Tuning an antibody Fv against a Dyadobacter dehydratase

The starting design was an antibody Fv modelled against 3-hydroxyacyl-[acyl-carrier-protein] dehydratase from Dyadobacter, with VH making most of the contacts.

Starting design: VH: QVQLVQSGAEVKKPGASVKVSCKGSGYYFILYDMHWVRQAPGQRLEWIGEIAIVYDTTKYNQKFKGRVTLTVDISASTAYMELSSLRSEDTAVYYCARAVNWLNIPILDIWGQGTLVTVSS VL: DVVMTQSPLSLPVTPGEPASISCRSSQSLLDSDGYNALNWYLQKPGQSPQLLIYGASNRASGVPDRFSGSGSGTDFTLKISRVEAEDVGVYYCMQAFQYPYTFGQGTKVEIK

Target: MPLSNLYTITTLEQTPEQINCTLQIDAAHPVFQGHFPGSPVLPGVVQLEMVKAVLSKALGKAFALKEMSTCKFLEVLNPTETPQLTIQIQYKGVEPLDVNAVGKHGEKTYFKARASFQSII

A model of the two together, with the target as the first chain:
Amino acid sequence: MPLSNLYTITTLEQTPEQINCTLQIDAAHPVFQGHFPGSPVLPGVVQLEMVKAVLSKALGKAFALKEMSTCKFLEVLNPTETPQLTIQIQYKGVEPLDVNAVGKHGEKTYFKARASFQSII
Amino acid sequence: QVQLVQSGAEVKKPGASVKVSCKGSGYYFILYDMHWVRQAPGQRLEWIGEIAIVYDTTKYNQKFKGRVTLTVDISASTAYMELSSLRSEDTAVYYCARAVNWLNIPILDIWGQGTLVTVSS
Amino acid sequence: DVVMTQSPLSLPVTPGEPASISCRSSQSLLDSDGYNALNWYLQKPGQSPQLLIYGASNRASGVPDRFSGSGSGTDFTLKISRVEAEDVGVYYCMQAFQYPYTFGQGTKVEIK
Repeated sequence: MPLSNLYTITTLEQTPEQINCTLQIDAAHPVFQGHFPGSPVLPGVVQLEMVKAVLSKALGKAFALKEMSTCKFLEVLNPTETPQLTIQIQYKGVEPLDVNAVGKHGEKTYFKARASFQSII
Repeated sequence: QVQLVQSGAEVKKPGASVKVSCKGSGYYFILYDMHWVRQAPGQRLEWIGEIAIVYDTTKYNQKFKGRVTLTVDISASTAYMELSSLRSEDTAVYYCARAVNWLNIPILDIWGQGTLVTVSS
Repeated sequence: DVVMTQSPLSLPVTPGEPASISCRSSQSLLDSDGYNALNWYLQKPGQSPQLLIYGASNRASGVPDRFSGSGSGTDFTLKISRVEAEDVGVYYCMQAFQYPYTFGQGTKVEIK
């Protein structure tokens, strides 16, 4: 995988229908050299992939995005300034899995997303 | 519905190049990696390479690295595989496949219909 | 490269009877998180491959529960508890542990 080791789940706490997870971002990852020289950026689509990765690890199965009903990217994430992201997920249902996710670090909120996921076909 | 539709069959002479297209529909194209796999007549499946669409980054099977190029046109939701310096042993059906990444494990969940490339004098 | 070896290569079965397919890798496919980077695909006659099992033991959505996968590390098994006519085709295991990703030779399942 070209994005291998771009981020790592470091903590994961799960209760019924809730997940609180901390991820480390490798600011030295080669993809940041081309995604913007001198000003590295973690794209919003990768932050959504992090939500999927957290769900997969917590629930022990693979998911595909079925529908994104809302998605707001509220801050630009520079991994040299913000090498850590906390993702908080509320989820319910099974097929589809309905998800509200928020990504934060310190006092900043980087994204809010409402989406549904499905088991892979 | 999620599907991948590939370009039609091709007949090429040795030394030529071929470019196969793979159009994705029914899903968020940029959120998934695209893989290419081929199958020569009567032979096993053989992995050619992959592209992480979000960063436009590739990984190739070294067997093909000097001759294969993977690209994408995000606005057209289309991936391309170009194979140069064709030989008769490159005669095969070429598949594109979408990958869901389950943590560090790519899973090829949706496949195109295949494109027959015939290389003959 | 990781070499993937399937057995048997040809498997004629009577409908309603079980079938078992072995897949062996030349090195462990168990990752640092404890997941096996081993997937199973079925290629029905004249069709593209389709996903059956991912991570050694997880069924893809829509795959009947008569299919099951097991094993870890280097030795993996795909079982069909009661073979049906629609199950004919070539079954491939694929390692997704390290580059280049590689497939087994295939096991051709056919009704006898």

Every structure and binding effect described here was computed, not measured. Numbering is sequential along each chain; binder residues carry VH or VL, and unprefixed residues belong to the target.

The Fv held both ends of the target chain, with VL Y99 and VL Y101 hydrogen-bonding to the backbone of M1 and side chains from both domains gathering around I120. CDR-H2 covered a hydrophobic patch around P43, V45 and V46, while CDR-H1 and CDR-H3 met the stretch from K57 to M68. This design was the first template, the running best on which each mutant was built.

The first mutant combined VH Y28V, VH N101D and VL D33N. The tyrosine had rested on L65 and hydrogen-bonded to the M68 backbone, the asparagine had touched M1, and the aspartate had formed a salt bridge with K57. With these changes applied, binding was predicted to fall sharply. No reliable pose emerged, so the loss could not be traced to any one change.

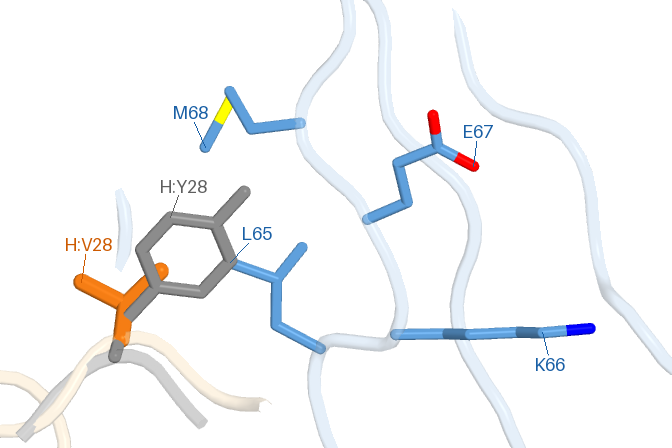
VH Y28V beside target L65 to M68, with the old side chain gray, the new one orange and target residues blue. Throughout, dashed lines are the polar contacts of just the one model drawn; a bond that most other predictions lack is treated as absent in the text.

VH Y55K replaced a tyrosine nestled among L3, V31, H35, P43 and V46. It was flagged as probably far looser than the template and could not be placed with confidence. Lysine likely brought an unpaired charge into largely hydrophobic surroundings while removing the ring that filled them.

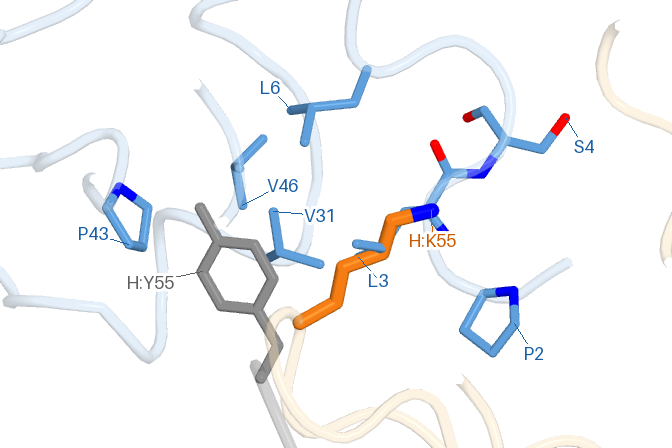
VH Y55K laid onto the template's pose, near target L3, V31, P43 and V46.

VH Y28D changed only the tyrosine that met L65 and M68. The substitution greatly reduced predicted affinity and left the pose uncertain. Aspartate was probably too short to reach the same backbone and too polar to lie against leucine.

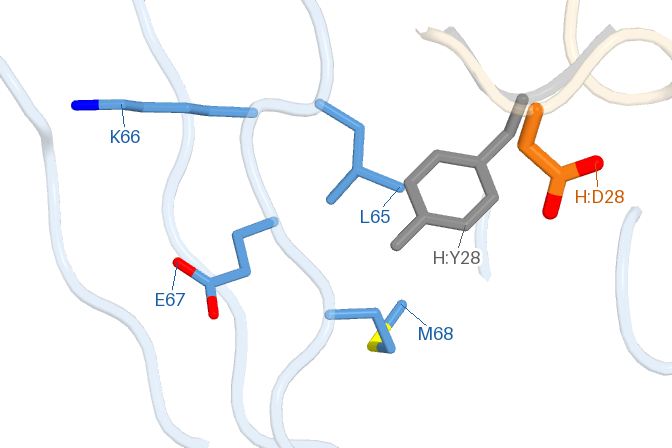
VH Y28D with target L65, K66, E67 and M68.

VH V54F enlarged a valine lying against P43, V45 and V46. With phenylalanine there, binding was expected to drop steeply. There was no dependable structure to inspect, but crowding was a plausible cause: a hydrophobic site can still have a size limit.

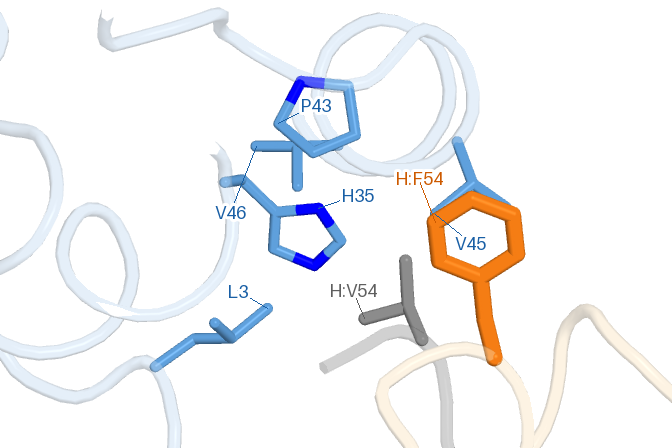
VH V54F near target P43, V45 and V46.

VH W102F trimmed a CDR-H3 tryptophan that touched K61 and A62. This mutant came out as probably far tighter and became the template. The phenylalanine kept both contacts and added S56 and G60, while VH L103 gained S56 and VH I30 gained V45. The smaller ring may have settled closer to the end of the target helix, where glycine leaves the backbone accessible.

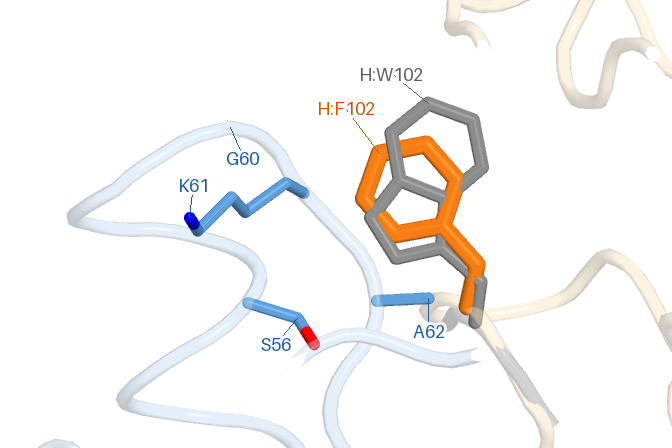
VH W102F with target S56, G60, K61 and A62.

VH A52D altered an alanine that, in the new template, lay against P2 and L3. The substitution strongly lowered computed affinity, and no trustworthy pose remained. A carboxylate pressed against these nonpolar side chains would probably shed water without gaining a partner.

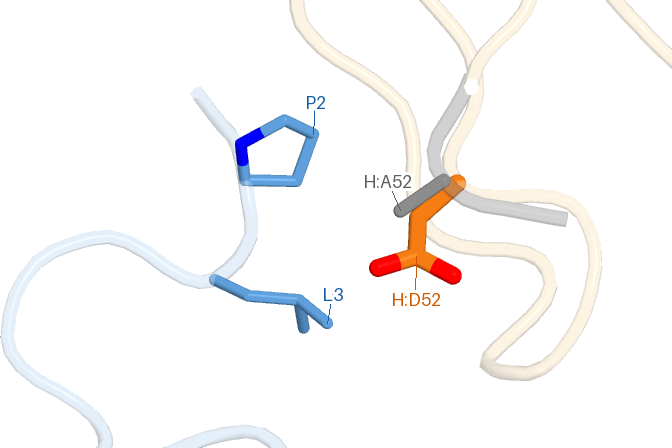
VH A52D laid onto the template's pose, beside target P2 and L3.

VH F102M exchanged the ring touching S56, G60, K61 and A62 for a flexible chain. Once the change was made, modelled binding fell a long way and the placement became unreliable. Methionine is also hydrophobic, which suggested that the ring's flat, rigid shape mattered.

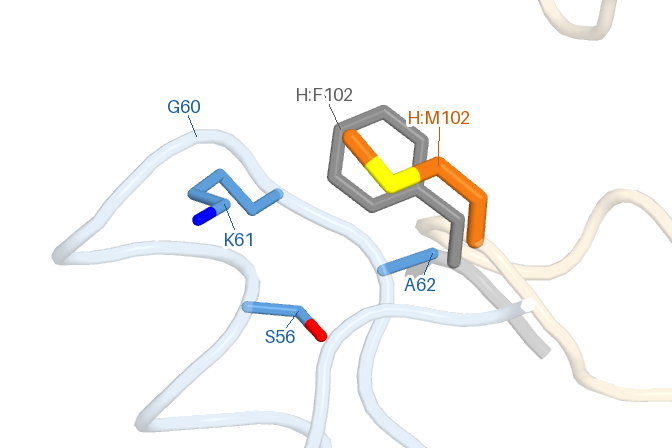
VH F102M near target S56, G60, K61 and A62.

The next mutant joined VH Y32Q, VH F102L and VL Y54E. VH Y32 had hydrogen-bonded to the L65 backbone, VH F102 had occupied its site near G60, and VL Y54 had bonded to the A62 backbone while touching A62 and I120. The trio was rated probably much looser, with no credible pose. Losing three rings plausibly stripped away packing surface, though their separate costs were unknown.

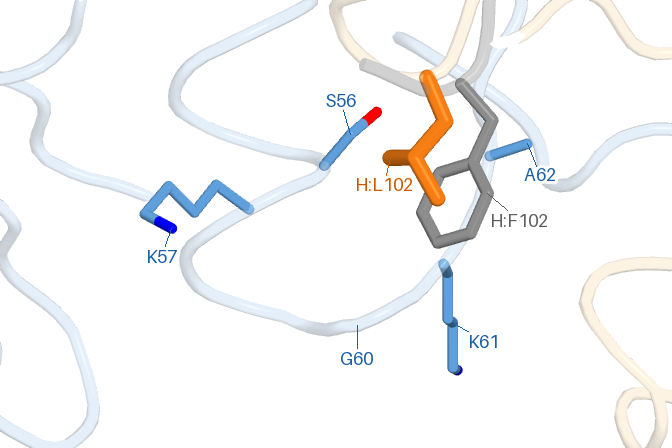
VH F102L with target S56, K57, G60, K61 and A62.

VH A52V, VH K59R and VL S61G came together. The alanine had contacted P2 and L3, the lysine P2, and the serine S119, with a backbone-to-backbone hydrogen bond to I120. These substitutions reduced predicted affinity. Valine kept its neighbours, arginine only grazed P2, and glycine kept the bond but lost S119. Elsewhere, VH V54 lost V46, VH T57 lost P2, and VH Y55 lost a hydrogen bond to the V41 backbone. CDR-H2 may have shifted, though no single change could be blamed.

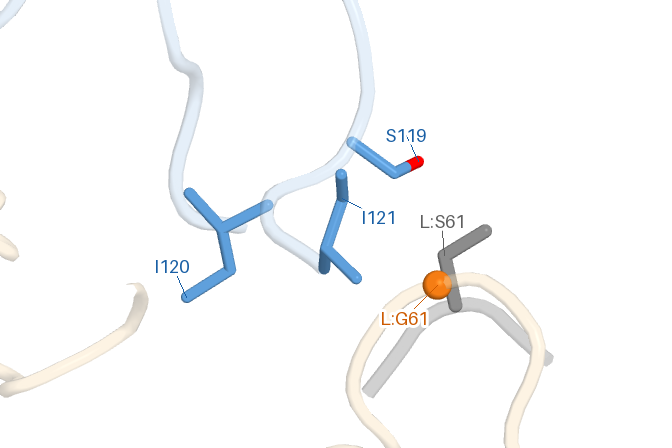
VL S61G beside target S119, I120 and I121.

Another mutant carried VH I107V, VH D109N and VL Y35M. The isoleucine had leaned on I120, whereas the aspartate had only brushed I120 and I121, and the tyrosine G60. With all three applied, binding was predicted to rise, and this became the template. Valine retained I120, asparagine lay against I120 and hydrogen-bonded to the I121 backbone, and methionine made no lasting contact. VH Y32 also picked up A64, and VL S61 picked up I121. Removing a negative charge near the target's C-terminus may have helped, but that change was never tested alone.

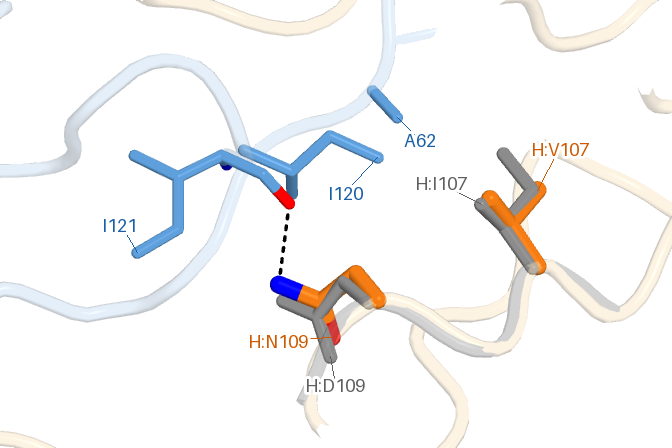
VH D109N and VH I107V with target A62, I120 and I121.

VH A52W put a bulky ring in place of the alanine touching P2. It was marked as probably far looser than the template. Tryptophan reached M1 as well as P2, and VH N101 gained a hydrogen bond to E49, but VH Y55 lost its bond to V41 and VH K59 lost P2. The added bulk likely disturbed the loop's fit by more than the new contacts repaid.

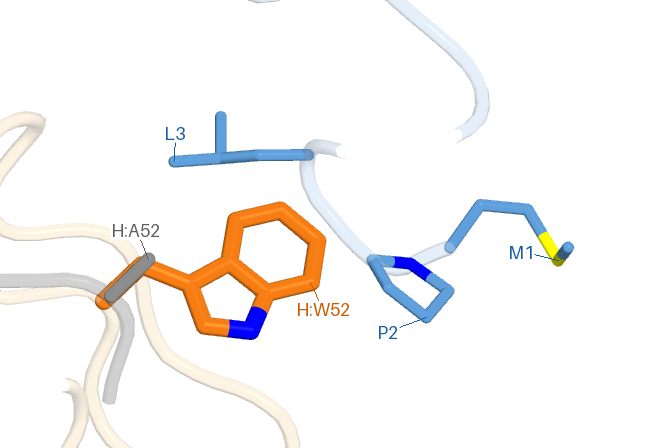
VH A52W beside target M1 and P2.

VH F102K introduced a charge where the ring met S56, G60, K61 and A62. The substitution cut expected affinity severely and gave no settled pose. Like methionine, lysine lacked a flat face, and nearby K61 may also have repelled it.

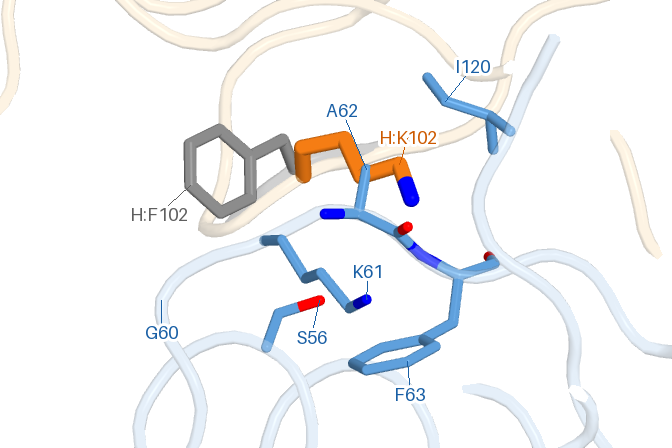
VH F102K laid onto the template's pose, near target S56, G60, K61 and A62.

VH K59N and VH R98Y were then combined with VL S61G. The lysine had rested on P2, the arginine had skimmed A64, and the serine had touched S119 and I121 while bonding to I120. With this set in place, computed binding dropped heavily. Asparagine scarcely reached M1 and P2, tyrosine found no steady partner, and glycine kept only the backbone bond. VH Y32 lost A64 and its bond to L65, and VH V54 lost V46, suggesting that the combination unsettled neighbouring loops.

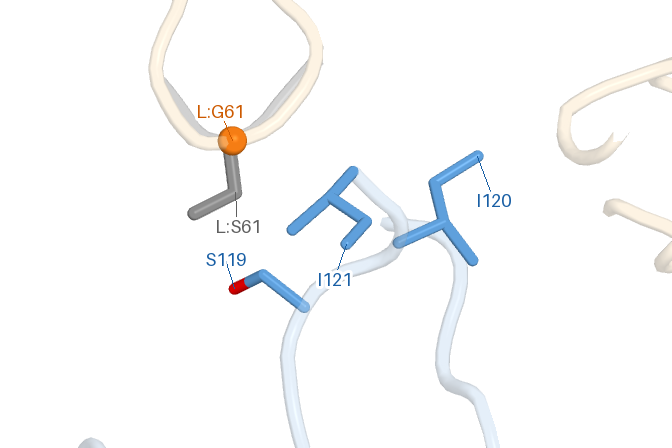
VL S61G with target S119, I120 and I121.

VH E50Q, VH T58S and VH N109I replaced a glutamate against P2, a threonine just within reach of P2, and the asparagine holding I120 and I121. The mutant was judged probably much looser, and its pose was unresolved. Isoleucine cannot make a side-chain hydrogen bond, which may have contributed, but the other changes could equally have mattered.

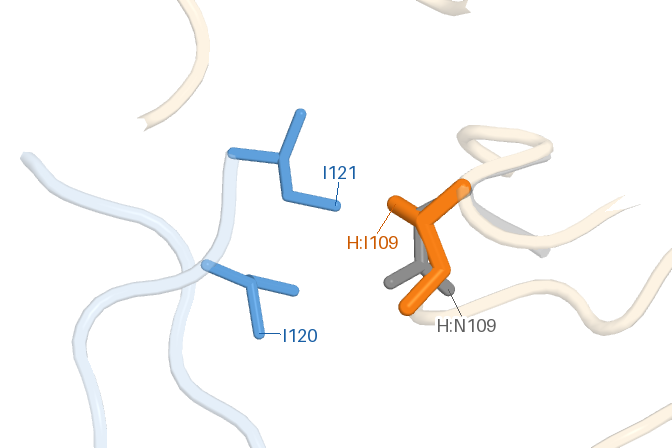
VH N109I beside target I120 and I121.

VL S61A removed the hydroxyl from the serine that contacted S119 and I121 and shared a backbone bond with I120. The substitution was about neutral for predicted affinity, so the template stayed. Alanine lay against I120 and I121 without that bond, suggesting that nonpolar contact could compensate.

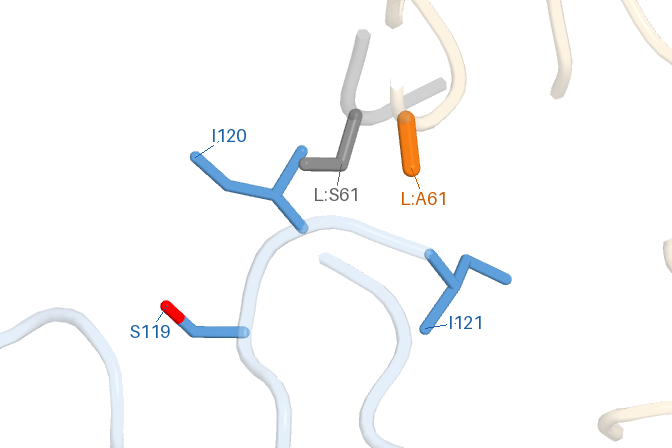
VL S61A near target S119, I120 and I121.

VH E50M swapped the glutamate against P2 for a nonpolar chain. With methionine there, binding was predicted to weaken greatly. The new residue made no stable target contact. VH Y55 gained L6 but lost its bond to V41, while VH V54 lost P43 and VH I30 lost V45. Glutamate may have helped position these loops, although its own contact did not explain so large an effect.

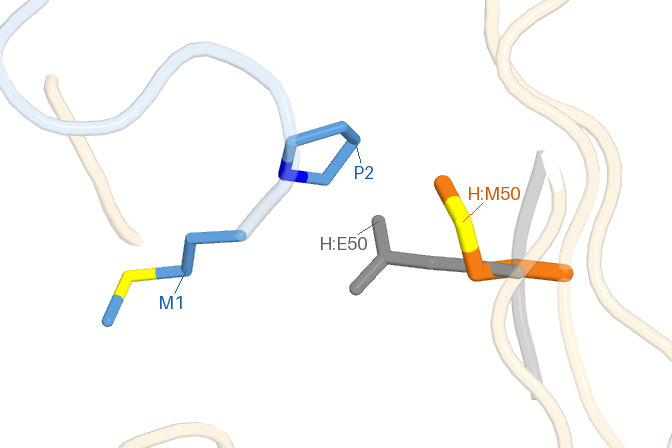
VH E50M with target M1 and P2.

The best design overall carried VH W102F, VH I107V, VH D109N and VL Y35M. It was predicted to bind far better than the start, with a confidently modelled interface.

Final design: VH: QVQLVQSGAEVKKPGASVKVSCKGSGYYFILYDMHWVRQAPGQRLEWIGEIAIVYDTTKYNQKFKGRVTLTVDISASTAYMELSSLRSEDTAVYYCARAVNFLNIPVLNIWGQGTLVTVSS VL: DVVMTQSPLSLPVTPGEPASISCRSSQSLLDSDGMNALNWYLQKPGQSPQLLIYGASNRASGVPDRFSGSGSGTDFTLKISRVEAEDVGVYYCMQAFQYPYTFGQGTKVEIK

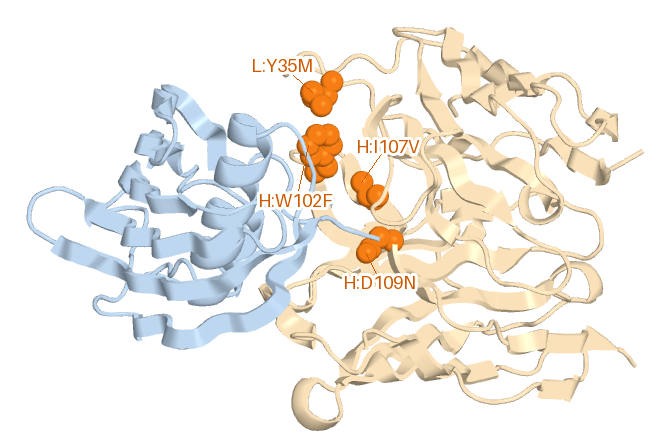
The final complex, with the target pale blue, the binder pale orange and side chains that differ from the start as orange spheres.

The predictions favored aromatic side chains at several sites: phenylalanine at VH 102 against S56 and G60 to A62, tyrosine at VH 55 in the hydrophobic patch, and tyrosine at VH 28 beside L65 and M68. The best design also kept backbone hydrogen bonds from VH Y32, VL Y54, VL Y99 and VL Y101, and the VL D33 salt bridge, though none was tested alone. Near the target's N-terminus, the predictions preferred a small alanine at VH 52 and glutamate at VH 50. At its C-terminus, they favored VH V107 and a neutral, hydrogen-bonding VH N109 as part of a combined change, and accepted serine or alanine at VL 61. They argued against charge at VH 28, 52, 55 or 102, extra bulk at VH 52 or in place of the valine at VH 54, and flexible chains in place of the ring at VH 102.